Single substitutions in a nanobody directed at EngB

The target is the probable GTP-binding protein EngB from Gammaproteobacteria. The site consists mostly of loops and the helix ends next to them, and it includes several arginines and an aspartate-rich C-terminal tail.

Target sequence: MNNRYQQASFAFSANREDQLAADARIEIAFAGRSNAGKSSALNTLTNQKALARVSRTPGRTQLINYFALPEAGCYLVDLPGYGYAEVPEQMRAHWQALLGRYLLTRAVLRGIVLLMDIRHPMKDLDIRMLECCAERQLPAHILLTKADKLSRGAAGKQLQAVRGELANWHAPFSVQMFSSLKKEGLPALVAQLDQWMAGDDDAC

The binder is a nanobody (VHH) of 113 residues, numbered sequentially along the chain and not by an antibody scheme.

Starting design: QVQLQESGGGLVQAGGSLRLSCAASGNTSRIYAMGWYRQAPGKEREFVAAINRYGAAEYADSVKGRFTISRDNAKNTVYLQMNSLKPEDTAVYYCASRSRKYWGQGTQVTVSS

Predicted complex (target, then binder):
């Protein structure tokens, strides 16, 4: 079974709001702390090592990277990893402001896939991202990554704990486990993305 | 299945204000985001503003701070409040879905000196 995400290709990078895709009809964003496994998850989703390599290129890890889907105007948007300390304070402040405005104002944004390491979920910066999403009732789908690093019992406990915490948010948030190594959780992720891509005349 | 109808255009002096309306009818649940585009004589149609069903709104740089897009869910209507109008804002303004599948017929806005 082929899916549209396997045909994703790098389109361009953005550093400012005026550089976002002018032709966009749909954007789905990927975000997470540095080292939460975002590049591996994108590579697994797209089955394309070149996309993961673009996300890890020096200078591009600090940009918004646009990956075009085969349908015109439909994009996966790879947001900079947060919590990365290698940049000057002024640049970090710039990125925090840009990401906040993106989440609060981007009219074509359908949802955000938020990656968290299952061993350390719901850290302060993750919660701040979810607060931005909740303000506009923007859907967020949490991937608890690196599930292969825990026993099934421990992974299940973490999933239940995160679900319990999310129930208090009163926002369209969901969570699943995900393992890039074992490709576990990929069908559920694809189903969520397809749901955000479908259902109206702006759809892909 | 969706029809878009603009209103509120007209002639206004520079510095003045106008409010455009776009009423949507038909199967409006199929529209995630609606917006405004404009086309001045001899120029290509350009994006002005868009708003989605959750209220997230974005603007072209040329109108930020002067134009405000809003929506009334009960009336299936999107509004464009245009303040501090300039002669370069003169154009035909089109309401459209963000997919550009549905377009209104356009309403003329003329800003005189």
């Amino acid at each position: 079974m082929n899916n549209r995400y396997q045909q994703a290709s790098f389109a361009f990078s953005a550093n400012r709001e005026d550089q976002l895709a002018a032709d966009a009809r749909i954007e789905i964003a990927f975000a997470g702390r540095s080292n939460a496994g975002k590049s591996s998850a994108l590579n697994t989703l797209t089955n394309q090592k070149a996309l993961a390599r673009v996300s890890r290129t020096p200078g591009r890890t600090q940009l918004i990277n646009y990956f075009a889907l085969p349908e015109a105007g439909c994009y996966l948007v790879d947001l900079p990893g947060y919590g990365y300390a290698e940049v000057p304070e002024q640049m970090r402040a710039h990125w925090q402001a840009l990401l906040g405005r993106y989440l609060l104002t981007r009219a074509v944004l359908r949802g955000i896939v938020l990656l968290m390491d299952i061993r350390h979920p719901m850290k302060d910066l993750d919660i701040r991202m979810l607060e931005c999403c909740a303000e506009r009732q923007l859907p967020a789908h949490i991937l608890l990554t690196k599930a292969d690093k825990l026993s099934r019992g421990a992974a299940g406990k973490q999933l239940q704990a995160v679900r319990g915490e999310l129930a208090n948010w009163h926002a369209p948030f969901s969570v699943q486990m995900f393992s890039s190594l074992k490709k576990e959780g990929l069908p559920a992720l694809v189903a969520q993305l397809d749901q955000w891509m479908a259902g109206d005349d702006d759809a892909c | 299945q969706v029809q878009l109808q603009e209103s509120g255009g007209g002639l206004v002096q520079a510095g003045g204000s106008l409010r455009l309306s776009c009423a949507a009818s038909g199967n409006t649940s199929r529209i995630y985001a609606m917006g405004w585009y404009r086309q001045a004589p001899g120029k290509e149609r350009e994006f002005v503003a868009a708003i989605n069903r959750y209220g997230a709104a974005e603007y072209a740089d040329s109108v930020k701070g002067r134009f405000t897009i809003s929506r009334d869910n009960a009336k299936n209507t999107v509004y464009l409040q245009m303040n501090s109008l300039k002669p370069e804002d003169t154009a035909v303004y089109y309401c459209a879905s963000r997919s550009r599948k549905y377009w209104g017929q356009g309403t003329q806005v003329t800003v005189s000196s």

Every structure and binding effect described here is a computational prediction, not a measurement.

In the starting model, all three complementarity-determining regions (CDRs) reach the target. CDR2 lies along target T105 to A107 and near Q137 and P139, while CDR1 and CDR3 meet the target's tail at D200 to D202 and the loop at V108 to R110. Each trial makes one substitution in the working design, meaning the best design so far, and is compared with it.

(1) There is reason to expect that E58H makes binding to the target much weaker. In the starting design, E58 in CDR2 forms a salt bridge with target R106 and rests against A107. With histidine, the binder cannot be placed reliably on the target, so there are no new contacts to examine. Histidine is mostly uncharged at neutral pH, and loss of the charge pair is a plausible cause. The starting sequence remains the working design.

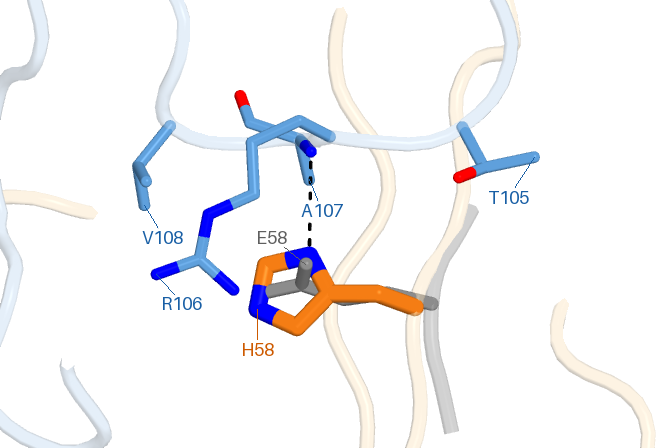
E58H beside target T105 to V108, with the old side chain in gray, the new one in orange and target residues in blue. Each close-up shows one of several predicted models, with close polar atoms joined by dashes; some don't hold up in repeat predictions, and the text doesn't count them.

(2) The computed verdict on the Y32I variant is detrimental. Y32 in CDR1 hydrogen bonds to the backbone of target L109, lies against R110 and D202, and bonds to D202 through its own backbone. Isoleucine still touches R110, but it loses the L109 bond and shifts its tail contacts to D200. Binder Y54 gains contact with target L138, while binder K101 and Y102 lose their salt bridge and hydrogen bond to target D201. A branched aliphatic side chain may support the arrangement around the tail less well than a ring does. Y32 is kept.

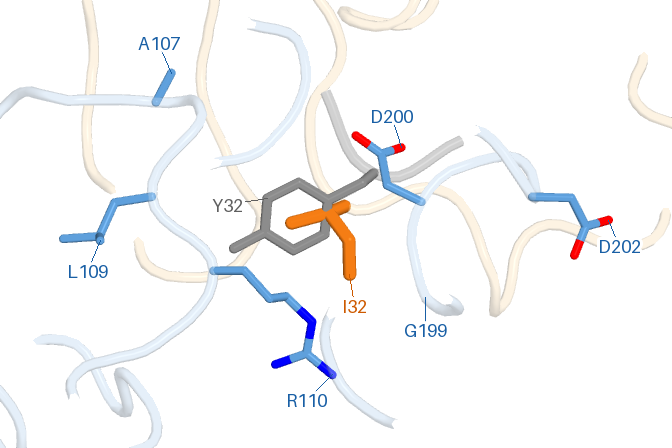
Y32I with target L109, R110, D200 and D202.

(3) When A33V is modeled, the complex with the target is stabilized. A33 in CDR1 contributes only a backbone hydrogen bond to target D202, whereas valine sits against target A107 and V108. Binder positions 32 and 33 both give up their backbone bonds to D202, and R98 in CDR3 gains hydrogen bonds to the backbone of target A22 and A24. The two added methyl groups probably cover a small nonpolar patch that alanine cannot reach. A33V enters the working design.

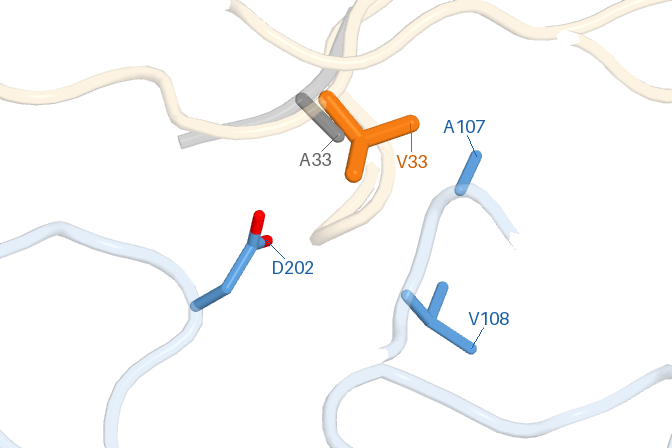
A33V with target A107, V108 and D202.

(4) Mutant Y32D shows greatly diminished predicted binding. The tyrosine that bonds to the backbone of target L109 and leans on R110 is removed, and no dependable model of the complex emerges. Although aspartate could in principle pair with R110, it offers little packing surface and brings a negative charge close to target D200 and D202, which may repel it. The substitution is discarded.

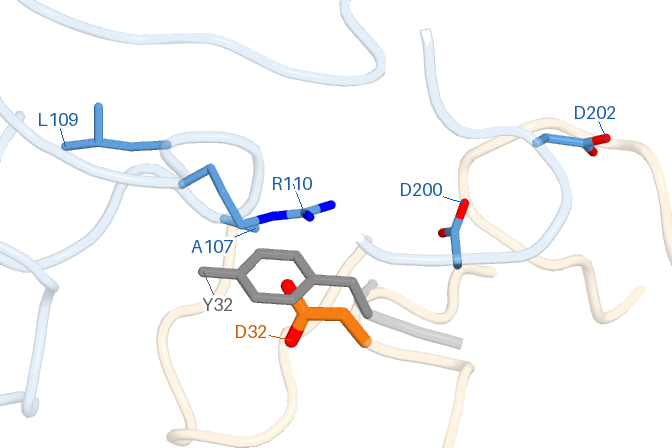
Y32D among target L109, R110, D200 and D202.

(5) Upon V33M, the complex is predicted to form less readily. Valine touches both A107 and V108 of the target, and methionine retains only A107. Binder R98 also loses its bond to the backbone of target A22. New contacts from binder A56 to target A107 and from binder S99 to target D201 do not compensate, nor does the relief of two like-charge pairings. The long, flexible methionine seems to fit this patch less well than the compact valine, which stays.

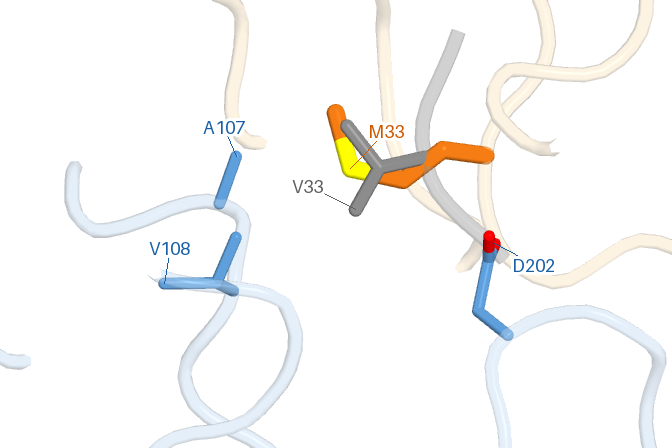
V33M next to target A107, V108 and D202.

(6) Here A56H sharply lowers predicted binding. A56 in CDR2 makes a simple contact with target T105, at the end of a helix. The histidine variant has no well-defined position on the target. One possible reading is that a rigid imidazole ring does not fit where a methyl group lies against the helix. The working design is unchanged.

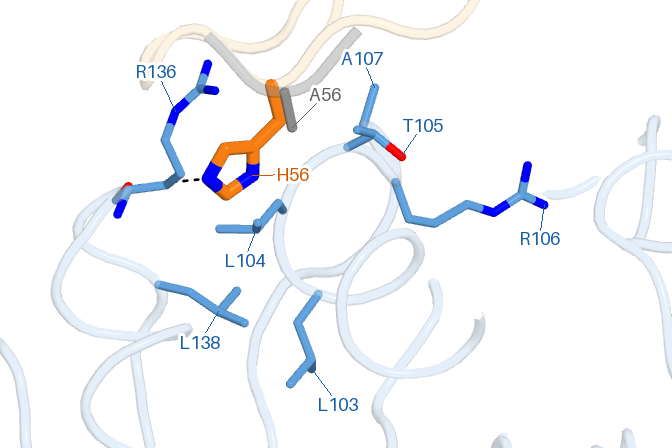
A56H with target L103 to A107, R136 and L138.

(7) A56F is expected to make binding to the target much weaker. Phenylalanine could in principle extend the contact between alanine and target T105, but the calculation yields no trustworthy arrangement of the two proteins. A nonpolar ring thus fails as the polar one does, which points to size or shape as the difficulty. A56 is retained.

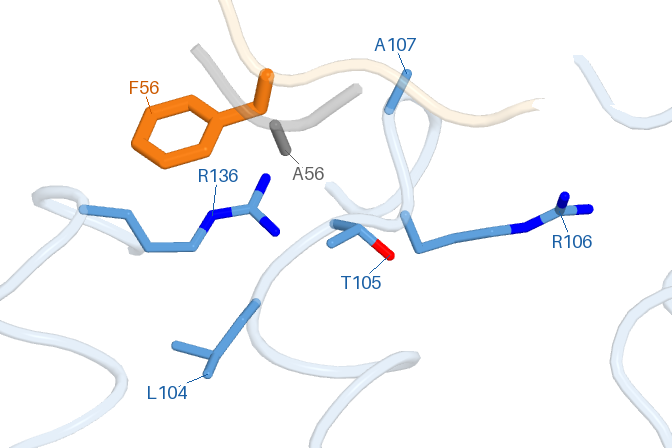
A56F with target L104 to A107 and R136.

(8) For the E58F variant, the computed verdict is strongly detrimental. In the working design, binder E58 lies against target R106 and A107, pairs with the charge of R106 and hydrogen bonds to the backbone of A107. A phenyl ring can make neither polar interaction, and the variant's binding mode is unresolved. Together with E58H, this suggests that the position depends on its carboxylate and that ring packing is no replacement. E58 stays.

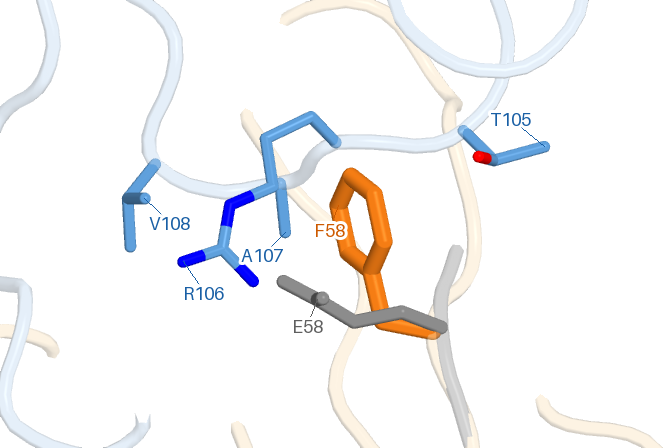
E58F, with the variant laid onto the earlier design's pose, beside target T105 to V108.

(9) When S99G is modeled, the complex is destabilized. S99 in CDR3 touches target D202 and bonds to it through the backbone. Glycine preserves the hydrogen bond but loses the packing, and binder R30 no longer packs closely against target D201. Removing the side chain also gives the backbone more freedom, which may loosen the loop's hold on the tail. The substitution is not carried forward.

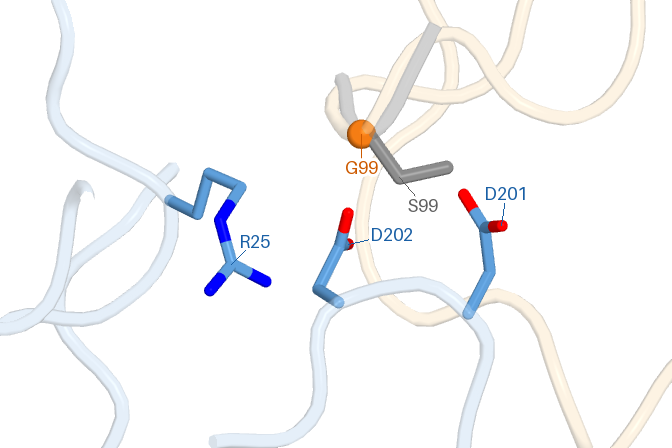
S99G with target R25, D201 and D202.

(10) In mutant A56D, predicted binding to the target is greatly diminished. The alanine that meets target T105 gives way to a carboxylate, and no credible complex is obtained. Aspartate is much smaller than the rings tried here, so bulk is unlikely to be the whole explanation. Its charge may be poorly tolerated beside the backbone carbonyls at the end of the helix, even with target R106 and R136 nearby. The working design keeps A56.

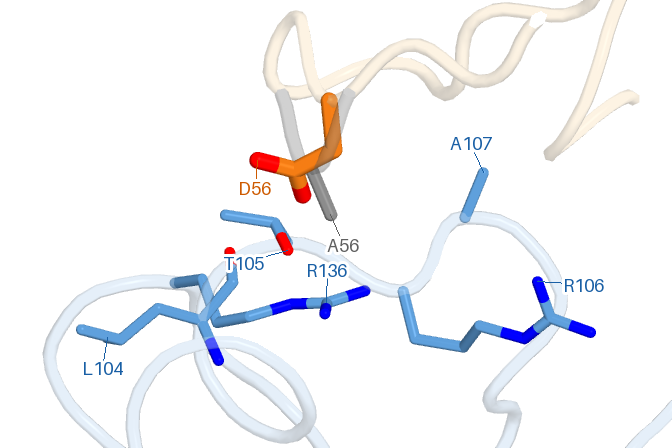
A56D near target L104 to A107 and R136.

(11) Upon Y32N, the modeled complex forms less readily. Where tyrosine bonds to the backbone of target L109 and lies against R110, asparagine only grazes target A107, R110, D200 and D202. The short amide appears unable to fill the space left by the ring. The penalty is smaller than for the similarly sized aspartate, consistent with an added cost of negative charge near the tail. Y32 is again retained.

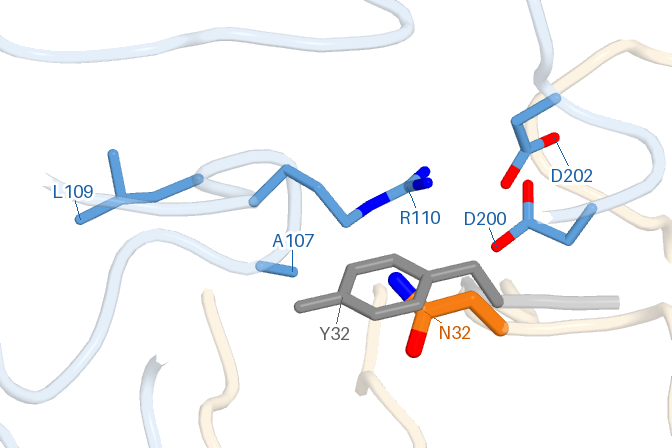
Y32N with target A107, L109, R110, D200 and D202.

(12) Here Y32F raises predicted binding. Removing the hydroxyl eliminates the hydrogen bond to target L109, while the ring remains against R110. Binder Y54 gains packing with target R136, L138 and P139, and framework residue D61 is no longer close to the like charge of target D18, although binder V33 loses touch with target V108. Set beside the isoleucine, aspartate and asparagine variants, this suggests that the aromatic ring is the useful part of residue 32. The gain itself may come from the new seating of Y54. The working design becomes Y32F/A33V.

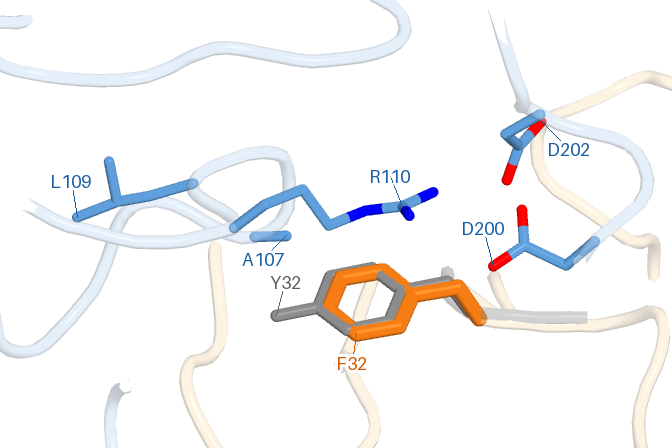
Y32F beside target A107, L109, R110, D200 and D202.

(13) There is reason to expect that A56Y makes binding far weaker. In place of the alanine contact with target T105, the variant offers no interface that can be read with confidence. Tyrosine repeats the behavior of histidine and phenylalanine, so a hydroxyl does not appear to rescue a ring in what is probably a confined space. The substitution is dropped.

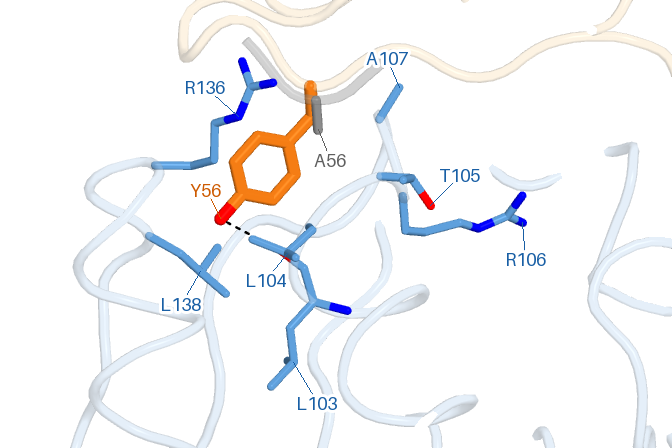
A56Y with target L103 to A107, R136 and L138.

(14) The A56N variant receives a computed verdict of beneficial. Alanine touches only target T105, whereas asparagine fits against L104, T105, R106 and R136. It also hydrogen bonds to R136 and to the backbone of L103 and R106, and neighboring binder A57 gains a backbone-to-backbone bond with target T105. A small neutral amide can both donate and accept hydrogen bonds, which plausibly suits the exposed backbone at a helix end. This reading also fits the other variants, since aspartate is charged and lacks a side-chain donor, and the rings are bulkier. A56N joins the working design.

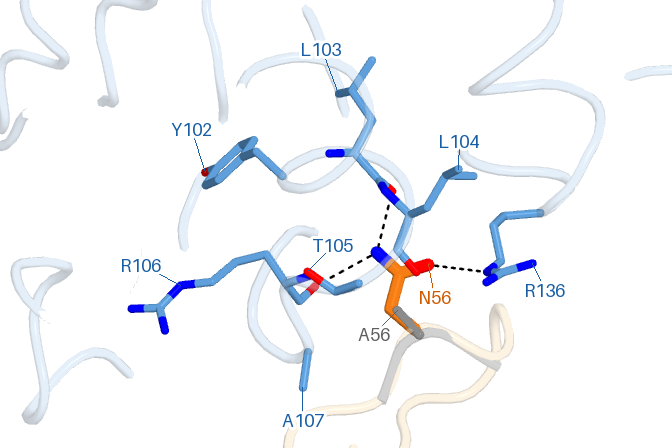
A56N with target Y102 to A107 and R136.

(15) When R30Y is modeled, the complex is strongly destabilized. R30 in CDR1 engages target D201 through packing, a salt bridge and a backbone-to-backbone hydrogen bond. Tyrosine keeps the backbone bond and touches D200 and D201, but it cannot form the salt bridge. Binder K101 and Y102 also lose their salt bridge and hydrogen bond to D201, and new contacts from binder R98 and S99 to the tail do not make up the difference. The arginine's charge probably helps hold D201 where several binder residues can reach it. R30 is kept.

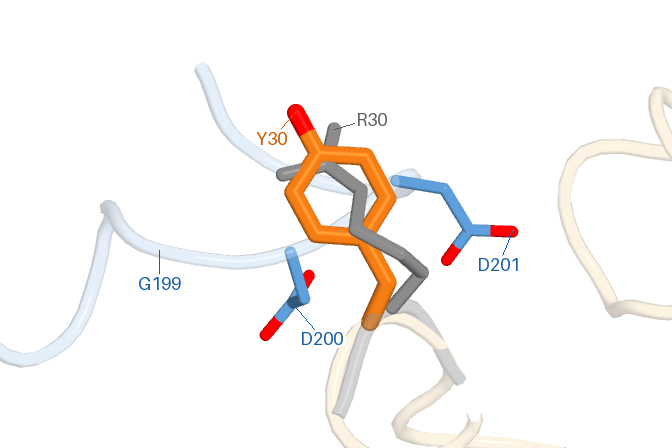
R30Y with target G199, D200 and D201.

The best design overall is Y32F/A33V/A56N. It is predicted to bind far better than the starting design, and its interface is modeled with moderate confidence.

Final design: QVQLQESGGGLVQAGGSLRLSCAASGNTSRIFVMGWYRQAPGKEREFVAAINRYGNAEYADSVKGRFTISRDNAKNTVYLQMNSLKPEDTAVYYCASRSRKYWGQGTQVTVSS

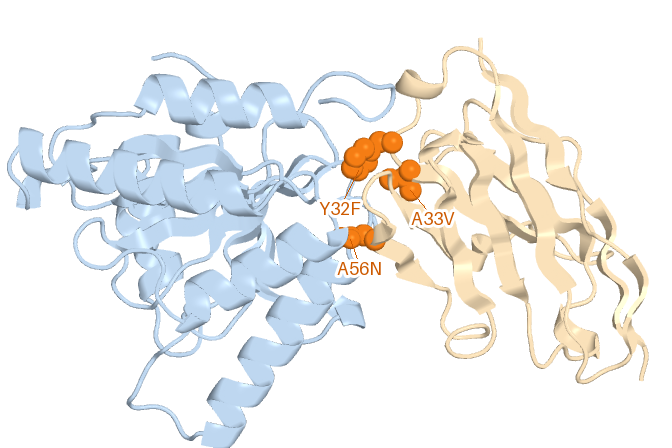
The whole final complex, with the target in pale blue, the binder in pale orange and the side chains of Y32F/A33V/A56N as orange spheres.

Against this target, the predictions favor complementary charge in two places. Binder R30 and K101 form salt bridges with target D201, supported by a hydrogen bond from binder Y102, and binder E58 pairs with target R106. Along the adjoining target loop, they favor a nonpolar aromatic ring at binder position 32 against R110 and a compact hydrophobic side chain at position 33 against A107. At position 56 they favor a small neutral amide that bonds to the target's helix end and to R136. Binder N52, Y54, A57 and R98 complete the modeled interface, but like K101 and Y102 they are not varied, so their preferences are untested.

The predictions disfavor replacing the charged residues at binder positions 30 and 58 with neutral rings, removing the ring at 32 (especially for an acid), lengthening 33 to methionine, and placing a ring or a negative charge at 56. Glycine at 99 is also disfavored, although S99 is not among the main contacts of the final model.